The target is a bacterial transcriptional activator domain-containing protein from Pseudomonadota, possibly a single domain of it: MFDLQQLPVSVPATDEHRNYPLHIYTLGRFSVSRGIEPIRFARKAQHRPLELLKVLVALGGREVATDQLAMALWPESEGDEAYNAFEITLHRLRRLVGVDKALVLSNGLLTLDNQLCWVDVWAFEQATGQAEALLNSSQPDPDELAILSSRLLSLYHGHFLGRETPEPWSISLRERLRSKFLRHLMDVARHWERVGRHEAAIQCYLKGLEVDDLAEIFYQRLMVCYHQLGRRSEALAVYRRCRTTLSLILSITPSAATEAIHRRLI

The starting binder is a nanobody: EVQLVESGGRLVRTGGSLRLSCAASGSISSLNSIGWFRQAPGKEREVVALIFPIFDATWHADFVKGRFTISRDNAKNTVYLQMNSLKPEDTAVYYCAAADEFLNFGYWGQGTQVTVSS

A model of the two together, with the target as the first chain:
Amino acid sequence: MFDLQQLPVSVPATDEHRNYPLHIYTLGRFSVSRGIEPIRFARKAQHRPLELLKVLVALGGREVATDQLAMALWPESEGDEAYNAFEITLHRLRRLVGVDKALVLSNGLLTLDNQLCWVDVWAFEQATGQAEALLNSSQPDPDELAILSSRLLSLYHGHFLGRETPEPWSISLRERLRSKFLRHLMDVARHWERVGRHEAAIQCYLKGLEVDDLAEIFYQRLMVCYHQLGRRSEALAVYRRCRTTLSLILSITPSAATEAIHRRLI
Amino acid sequence: EVQLVESGGRLVRTGGSLRLSCAASGSISSLNSIGWFRQAPGKEREVVALIFPIFDATWHADFVKGRFTISRDNAKNTVYLQMNSLKPEDTAVYYCAAADEFLNFGYWGQGTQVTVSS
């Protein structure tokens, strides 16, 4: 059962912000809020403290080794210099976020406290796990599945750290979250197709193409769904978009599987 | 930008029924969420029921389950709240609200008063 506390509903008087003093948004952009007020990052000197927070989230945010953080932030520096820079940077980060005990250093391990901090990556991972478990059940409740999917849409607005140039420490998480999101959309959409809810499937596939417009399988499923609904002109428009996009970006033509679907539409 | 206009609030007796309407200025079918909130005098605003239009799903708060039903008419861009078995505790201003892509409810109607008398 989907409980109210898991619903990502935000209203000024009763929203999730009142339960967590610090909110960290990384999916599609980087932003930090203290309550409902965004923390403003106007100074160049604040770059390193914020980068420490980004690396901490990228490495899971729980019991992350300080030498691992220092190596990520100062890969050219020798050990003592990197550790001294780390200590100064952590002090500045604590002052910047202004939430007592949000960043806990114990026995050389740094933790972002999950009672004081809400992190969109953590919420996303939890929601994808719940959705996967539901889809693996014998008869998934379609309303529960749709609510979880709506929550995932509200959380995933693009790559981890958005348009920032990917750093080596961010690449693995960035691609894992993208893959999880796309897999979820495909699995839910295939479920909708199996139960005859083709309009819902179309919405999932269209969202998938917003994230990855080179994913030929999404074009294929869209064409099939529109055809099933008798919307032939829209199915043909999807084929043209697929052909144009693949030609422009990859200098290739659609696969044999895509052409076979197209031939059924002519 | 979505403009929302509520209607249907009035005085009803305990045990009675009432239907609220929320007319939207644009399509509701692509919104991440739209629904009903309420605020009684001296109390915090609380969520009553929500629709998630993209996936055609609804959610109702526990305190209204079995009594209130949210629904929609996409052609009319209208959301409804059917309220049955009304209690004095349901007395409040009822607001229609719509969420942005982050599920932040940033679009609000002016509210409609519902009063349940003994």
């Amino acid at each position: 059962m989907f409980d109210l506390q898991q619903l990502p509903v935000s209203v000024p008087a009763t929203d999730e912000h009142r339960n967590y003093p610090l909110h960290i948004y990384t999916l599609g952009r980087f932003s930090v809020s203290r309550g409902i007020e965004p923390i403003r990052f106007a100074r160049k000197a604040q770059h390193r403290p914020l980068e420490l927070l980004k690396v901490l989230v990228a490495l899971g945010g729980r019991e992350v080794a300080t030498d691992q953080l220092a190596m990520a932030l100062w890969p050219e520096s020798e050990g003592d210099e990197a550790y001294n820079a780390f200590e100064i940077t952590l002090h500045r980060l604590r002052r910047l976020v202004g939430v007592d005990k949000a960043l806990v250093l114990s026995n050389g391990l740094l933790t972002l406290d999950n009672q004081l901090c809400w992190v969109d990556v953590w919420a996303f991972e939890q929601a994808t796990g719940q959705a996967e478990a539901l889809l693996n059940s014998s008869q998934p409740d379609p309303d529960e599945l749709a609510i979880l999917s709506s929550r995932l849409l509200s959380l995933y607005h693009g790559h981890f750290l958005g348009r920032e140039t990917p750093e080596p420490w961010s690449i693995s998480l960035r691609e894992r979250l993208r893959s999880k999101f796309l897999r979820h959309l495909m699995d839910v959409a295939r479920h909708w197709e199996r139960v005859g809810r083709h309009e819902a499937a179309i919405q999932c596939y269209l969202k998938g193409l917003e994230v990855d417009d080179l994913a030929e399988i999404f074009y294929q499923r869209l064409m099939v769904c529109y055809h099933q609904l008798g919307r032939r002109s829209e199915a043909l428009a999807v084929y043209r978009r697929c052909r144009t996009t693949l030609s422009l970006i990859l200098s290739i033509t659609p696969s044999a599987a895509t052409e076979a679907i197209h031939r059924r539409l002519i | 930008e979505v403009q929302l206009v509520e209607s249907g609030g009035r005085l009803v007796r305990t045990g009675g029924s009432l239907r609220l309407s929320c007319a939207a200025s644009g399509s509701i079918s692509s919104l991440n969420s739209i629904g009903w909130f309420r605020q009684a005098p001296g109390k915090e605003r609380e969520v009553v029921a929500l629709i998630f239009p993209i996936f055609d799903a609804t959610w109702h708060a526990d305190f209204v389950k079995g009594r209130f039903t949210i629904s929609r008419d996409n052609a009319k861009n209208t959301v409804y709240l059917q309220m049955n078995s009304l209690k004095p505790e349901d007395t409040a201003v009822y607001y229609c609200a719509a969420a942005d892509e982050f599920l932040n409810f940033g679009y609000w109607g002016q509210g409609t008063q519902v009063t349940v008398s003994s």

The site is largely helical. In the binder's CDR2 loop, Phe55 rests against target Ala146, Ser149, Ser150, Leu153 and Cys204, and its backbone hydrogen-bonds to Arg197. Binder Phe52 and Trp59 meet target Ile147, while CDR3 reaches target Arg29, Ser154 and His157. Numbering runs sequentially along each chain, without an antibody scheme. All structures and binding effects here come from computation rather than measurement.

Problem. If F55A were the only difference from the starting design, would predicted binding remain the same?

Solution. No, it is predicted to fall sharply. Alanine lacks the ring that lay against the target helix, and the variant cannot be placed reliably.

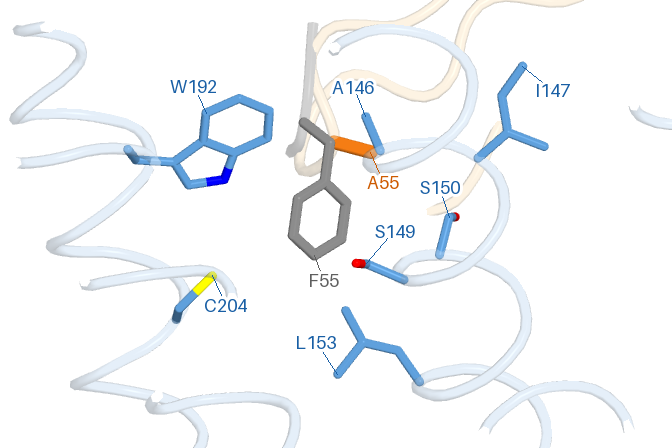
F55A overlaid on the earlier pose near target Ala146 and Leu153, with the old side chain gray, the new orange and target residues blue. Only one of the repeated predictions is pictured each time, with dashes for its possible hydrogen bonds; the description keeps to bonds found in a majority of the models.

Problem. Relative to the working design, still the original, would F55L be expected to raise or lower binding?

Solution. Lower it greatly, most likely. No dependable pose emerges even though leucine is hydrophobic, suggesting that shape matters too.

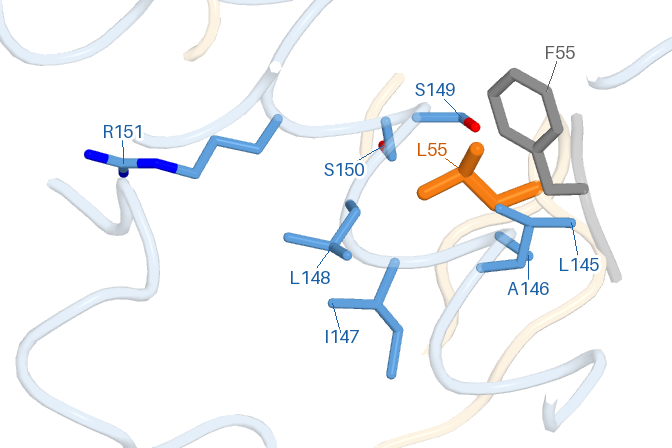
F55L overlaid on the earlier pose, near target Ala146 and Ser150.

Problem. What's the computed binding outcome of F55M?

Solution. A large predicted reduction. Its contacts are uncertain, but flexible methionine probably cannot reproduce phenylalanine's broad, flat face.

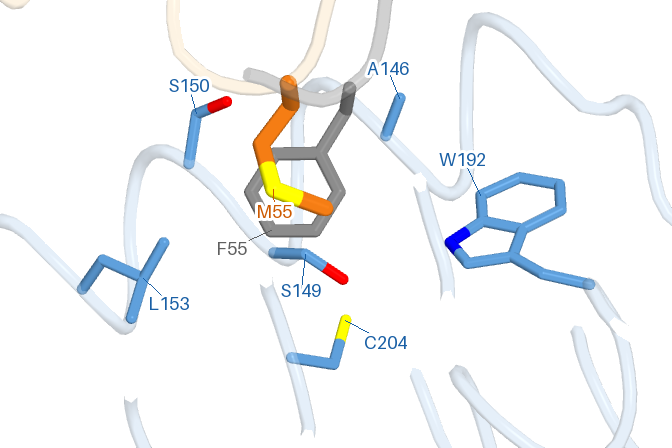
F55M beside target Ser149, Leu153 and Cys204.

Problem. If I54Y+F55L+E101D+F102S were the only changes, would binding be expected to hold steady?

Solution. No, modelled binding drops steeply. Binder Ile54 previously met target Gln203, and binder Glu101 and Phe102 met target His157; now no clear arrangement emerges. F55L alone is already costly, so the other mutations cannot be judged.

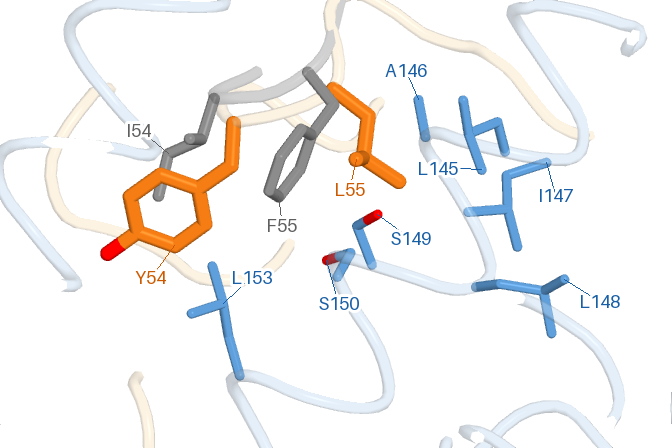
F55L and I54Y overlaid on the earlier pose, near target Ser150 and Leu153.

Problem. Would F55W be expected to raise or lower binding?

Solution. Lower it, most likely, though less severely than the earlier replacements. The pose is again uncertain. Tryptophan keeps an aromatic face but may be too bulky for phenylalanine's place.

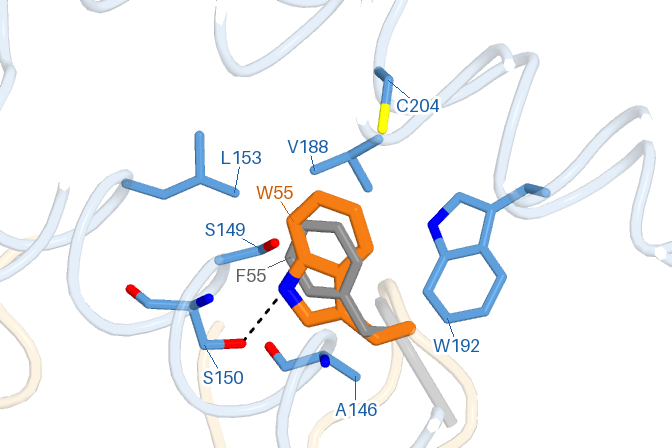
F55W beside target Leu153, Trp192 and Cys204.

Problem. What does F55D do to modelled binding?

Solution. It brings a large predicted reduction, with no trustworthy pose. Putting a charge against target Ala146, Leu153 and Cys204 is presumably unfavorable. Binder Phe55 stays.

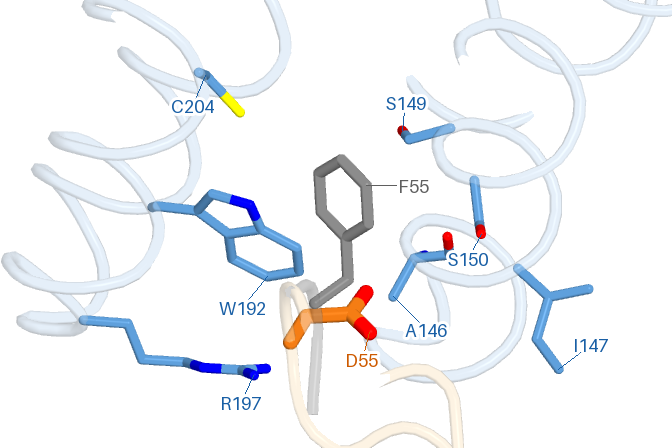
F55D overlaid on the earlier pose, near target Ala146 and Arg197.

Problem. With N104R as the only difference, would computed binding remain the same?

Solution. No, it is predicted to increase. In CDR3, Asn104 had no steady partner, whereas the longer arginine lies against target His17 and Ile36 and hydrogen-bonds to the latter's backbone. The binder also shifts, and its Asn32 gains a hydrogen bond to target Ser154. Either effect may help, and N104R is carried forward.

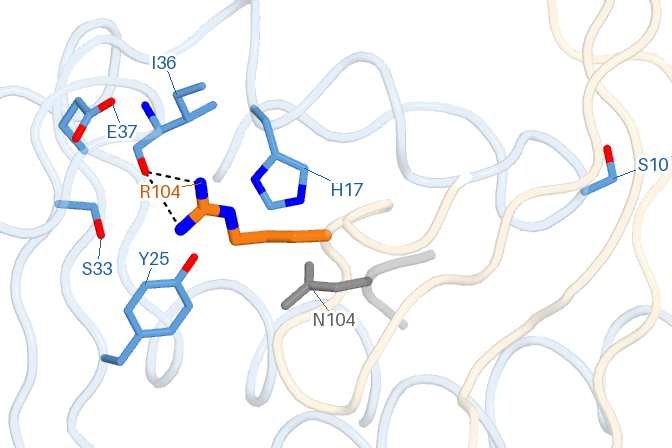
N104R beside target His17 and Ile36.

Problem. Relative to this working design, would I54S+F55I+E101D+F102E be expected to raise or lower binding?

Solution. Lower it greatly, most likely. The mutations remove side chains that lay against target Leu153, Cys204 and Tyr25, among others, and no convincing pose remains. Lost hydrophobic packing is a plausible cause, though no single mutation can be blamed.

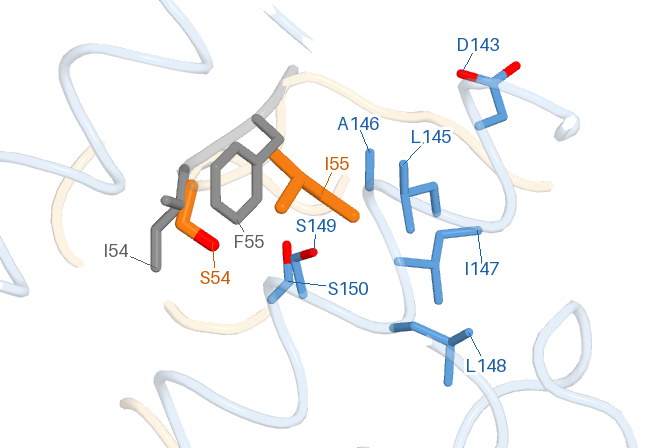
F55I and I54S overlaid on the earlier pose, near target Ala146 and Ser150.

Problem. What's the modelled binding outcome of G106D?

Solution. A large predicted improvement. In CDR3, Gly106 made no lasting contact, and aspartate only grazes target Met1, which hardly explains the gain. The pose moves, bringing binder Phe102 onto target Ile147 and Arg151, while binder Asn32 loses its bond to target Ser154. The benefit may be indirect. G106D joins the working design.

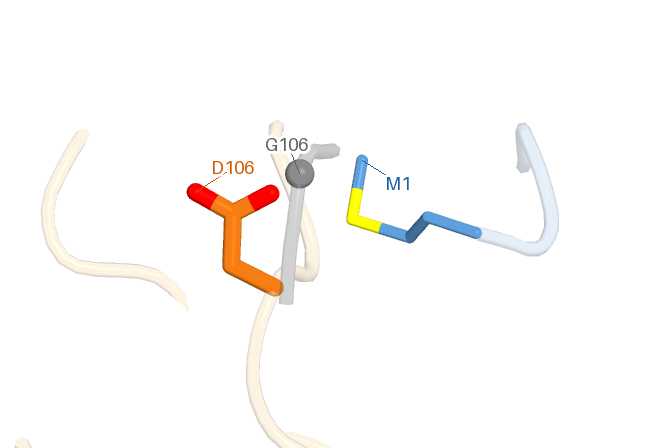
G106D beside target Met1.

Problem. If F52W were the only change, would binding be expected to stay the same?

Solution. No, computed binding decreases sharply. Either CDR2 ring sits against target Ile147 and Ser150, but with tryptophan the binder moves and its Ala57 leaves target Asp143. The larger ring may disturb the loop's fit, and Phe52 is retained.

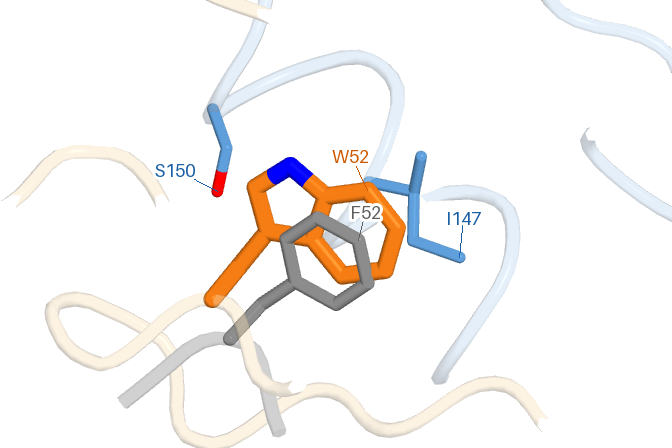
F52W beside target Ile147 and Ser150.

Problem. Would A57G+T58I+D100R+R104N be expected to raise or lower binding?

Solution. Raise it, most likely. In CDR2, Gly57 gives up alanine's packing against target Asp143, but Ile58 hydrogen-bonds through its backbone to that residue, which threonine only brushed. Binder Asp56 gains a salt bridge to target Arg197. In CDR3, position 100 has no steady partner before or after, and Arg104 was by now only skimming the surface, as the restored asparagine does. A better-seated CDR2 could explain the gain, but no mutation is isolated. All four are carried forward.

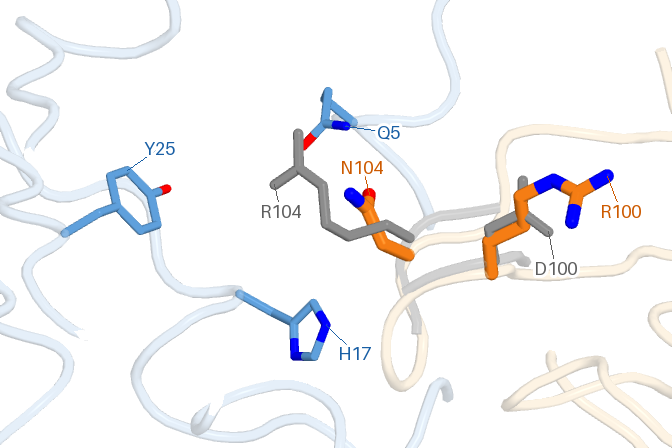
R104N and D100R with target Gln5, His17 and Tyr25.

Problem. What happens to computed binding with the reversal D106G?

Solution. No meaningful shift is predicted. The pose moves, but neither residue holds a contact with the target. Aspartate's earlier benefit apparently depends on the surrounding sequence. The working design keeps Asp106.

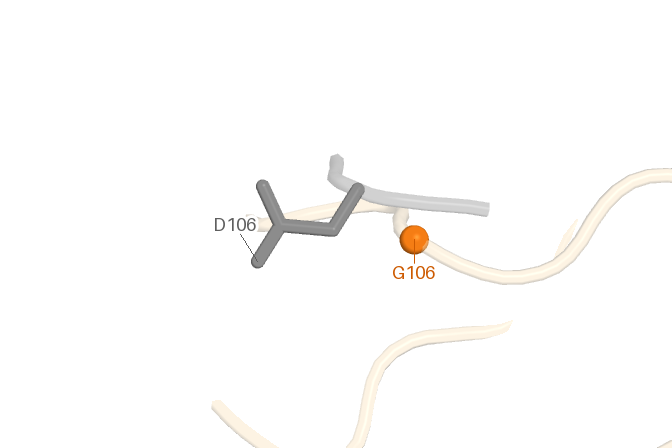
D106G, with no target residue close enough to draw.

Problem. If L50V+F52Y+F55M+F102M were the only differences, would predicted binding remain the same?

Solution. No, it is expected to decrease greatly. Binder Val50 packs more closely against target Pro12, Tyr52 keeps its predecessor's partners, and Met55 keeps most but loses target Leu185. Binder Phe102 lay against target His17, Ile147, Ser150 and Arg151, with backbone hydrogen bonds to His17 and Ser154; methionine there makes only glancing contact. Binder Glu101 also loses its bond to target Ser154. These CDR3 losses may contribute, but F55M was damaging alone.

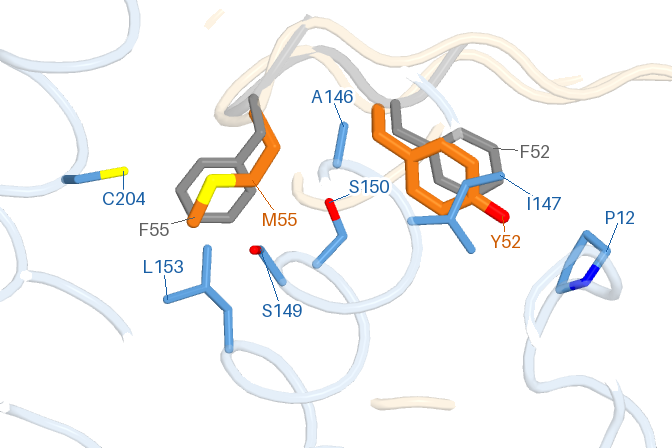
F55M and F52Y beside target Ile147, Ser150 and Leu153.

Problem. Relative to the working design, would G57Y be predicted to raise or lower binding?

Solution. Lower it greatly, most likely. Binder Gly57 lightly touches target Asp143 and Ala146, and with tyrosine no reliable pose is found. There may be too little room for a ring.

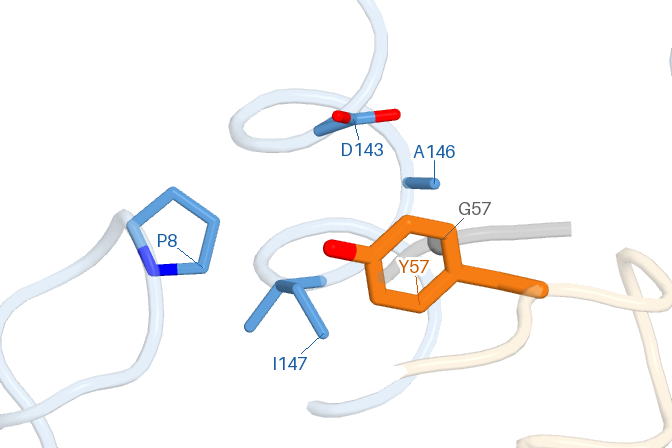
G57Y beside target Asp143 and Ala146.

The best design overall carries A57G+T58I+D100R+G106D, with position 104 back to asparagine, and is predicted to bind far better than the start, in a confidently modelled pose: EVQLVESGGRLVRTGGSLRLSCAASGSISSLNSIGWFRQAPGKEREVVALIFPIFDGIWHADFVKGRFTISRDNAKNTVYLQMNSLKPEDTAVYYCAAAREFLNFDYWGQGTQVTVSS

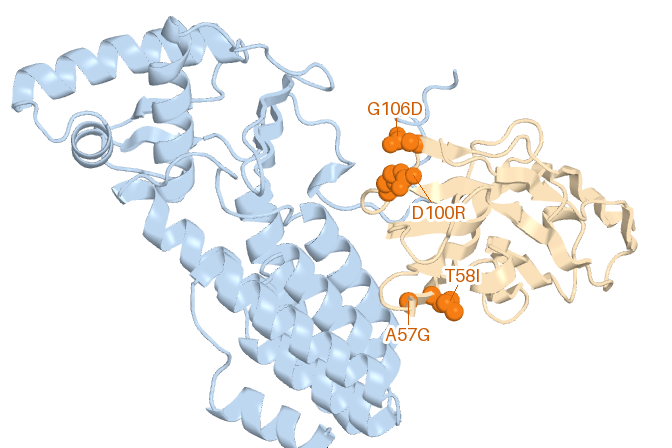
The final complex, with the target pale blue, the binder pale orange and side chains that differ from the start as orange spheres.

The predictions favor a binder that lays well-sized aromatic rings against the target helix around Ala146 to Ser154. The clearest preference is phenylalanine at binder position 55, where smaller, aliphatic, charged and larger replacements all fare worse. Binder position 52 prefers phenylalanine to tryptophan. Binder Phe102 and Trp59 also carry the modelled interface, although the former is never changed alone and the latter is untested.

Around these rings, the favored design makes polar links from binder Asp56 to target Arg197, from the backbone of binder Ile58 to target Asp143, and from CDR3 to target His17 and Ser154. Gains at binder positions 104 and 106 appear to depend on context. The predictions argue for keeping position 57 small, avoiding larger rings in CDR2, and leaving the interface phenylalanines in place.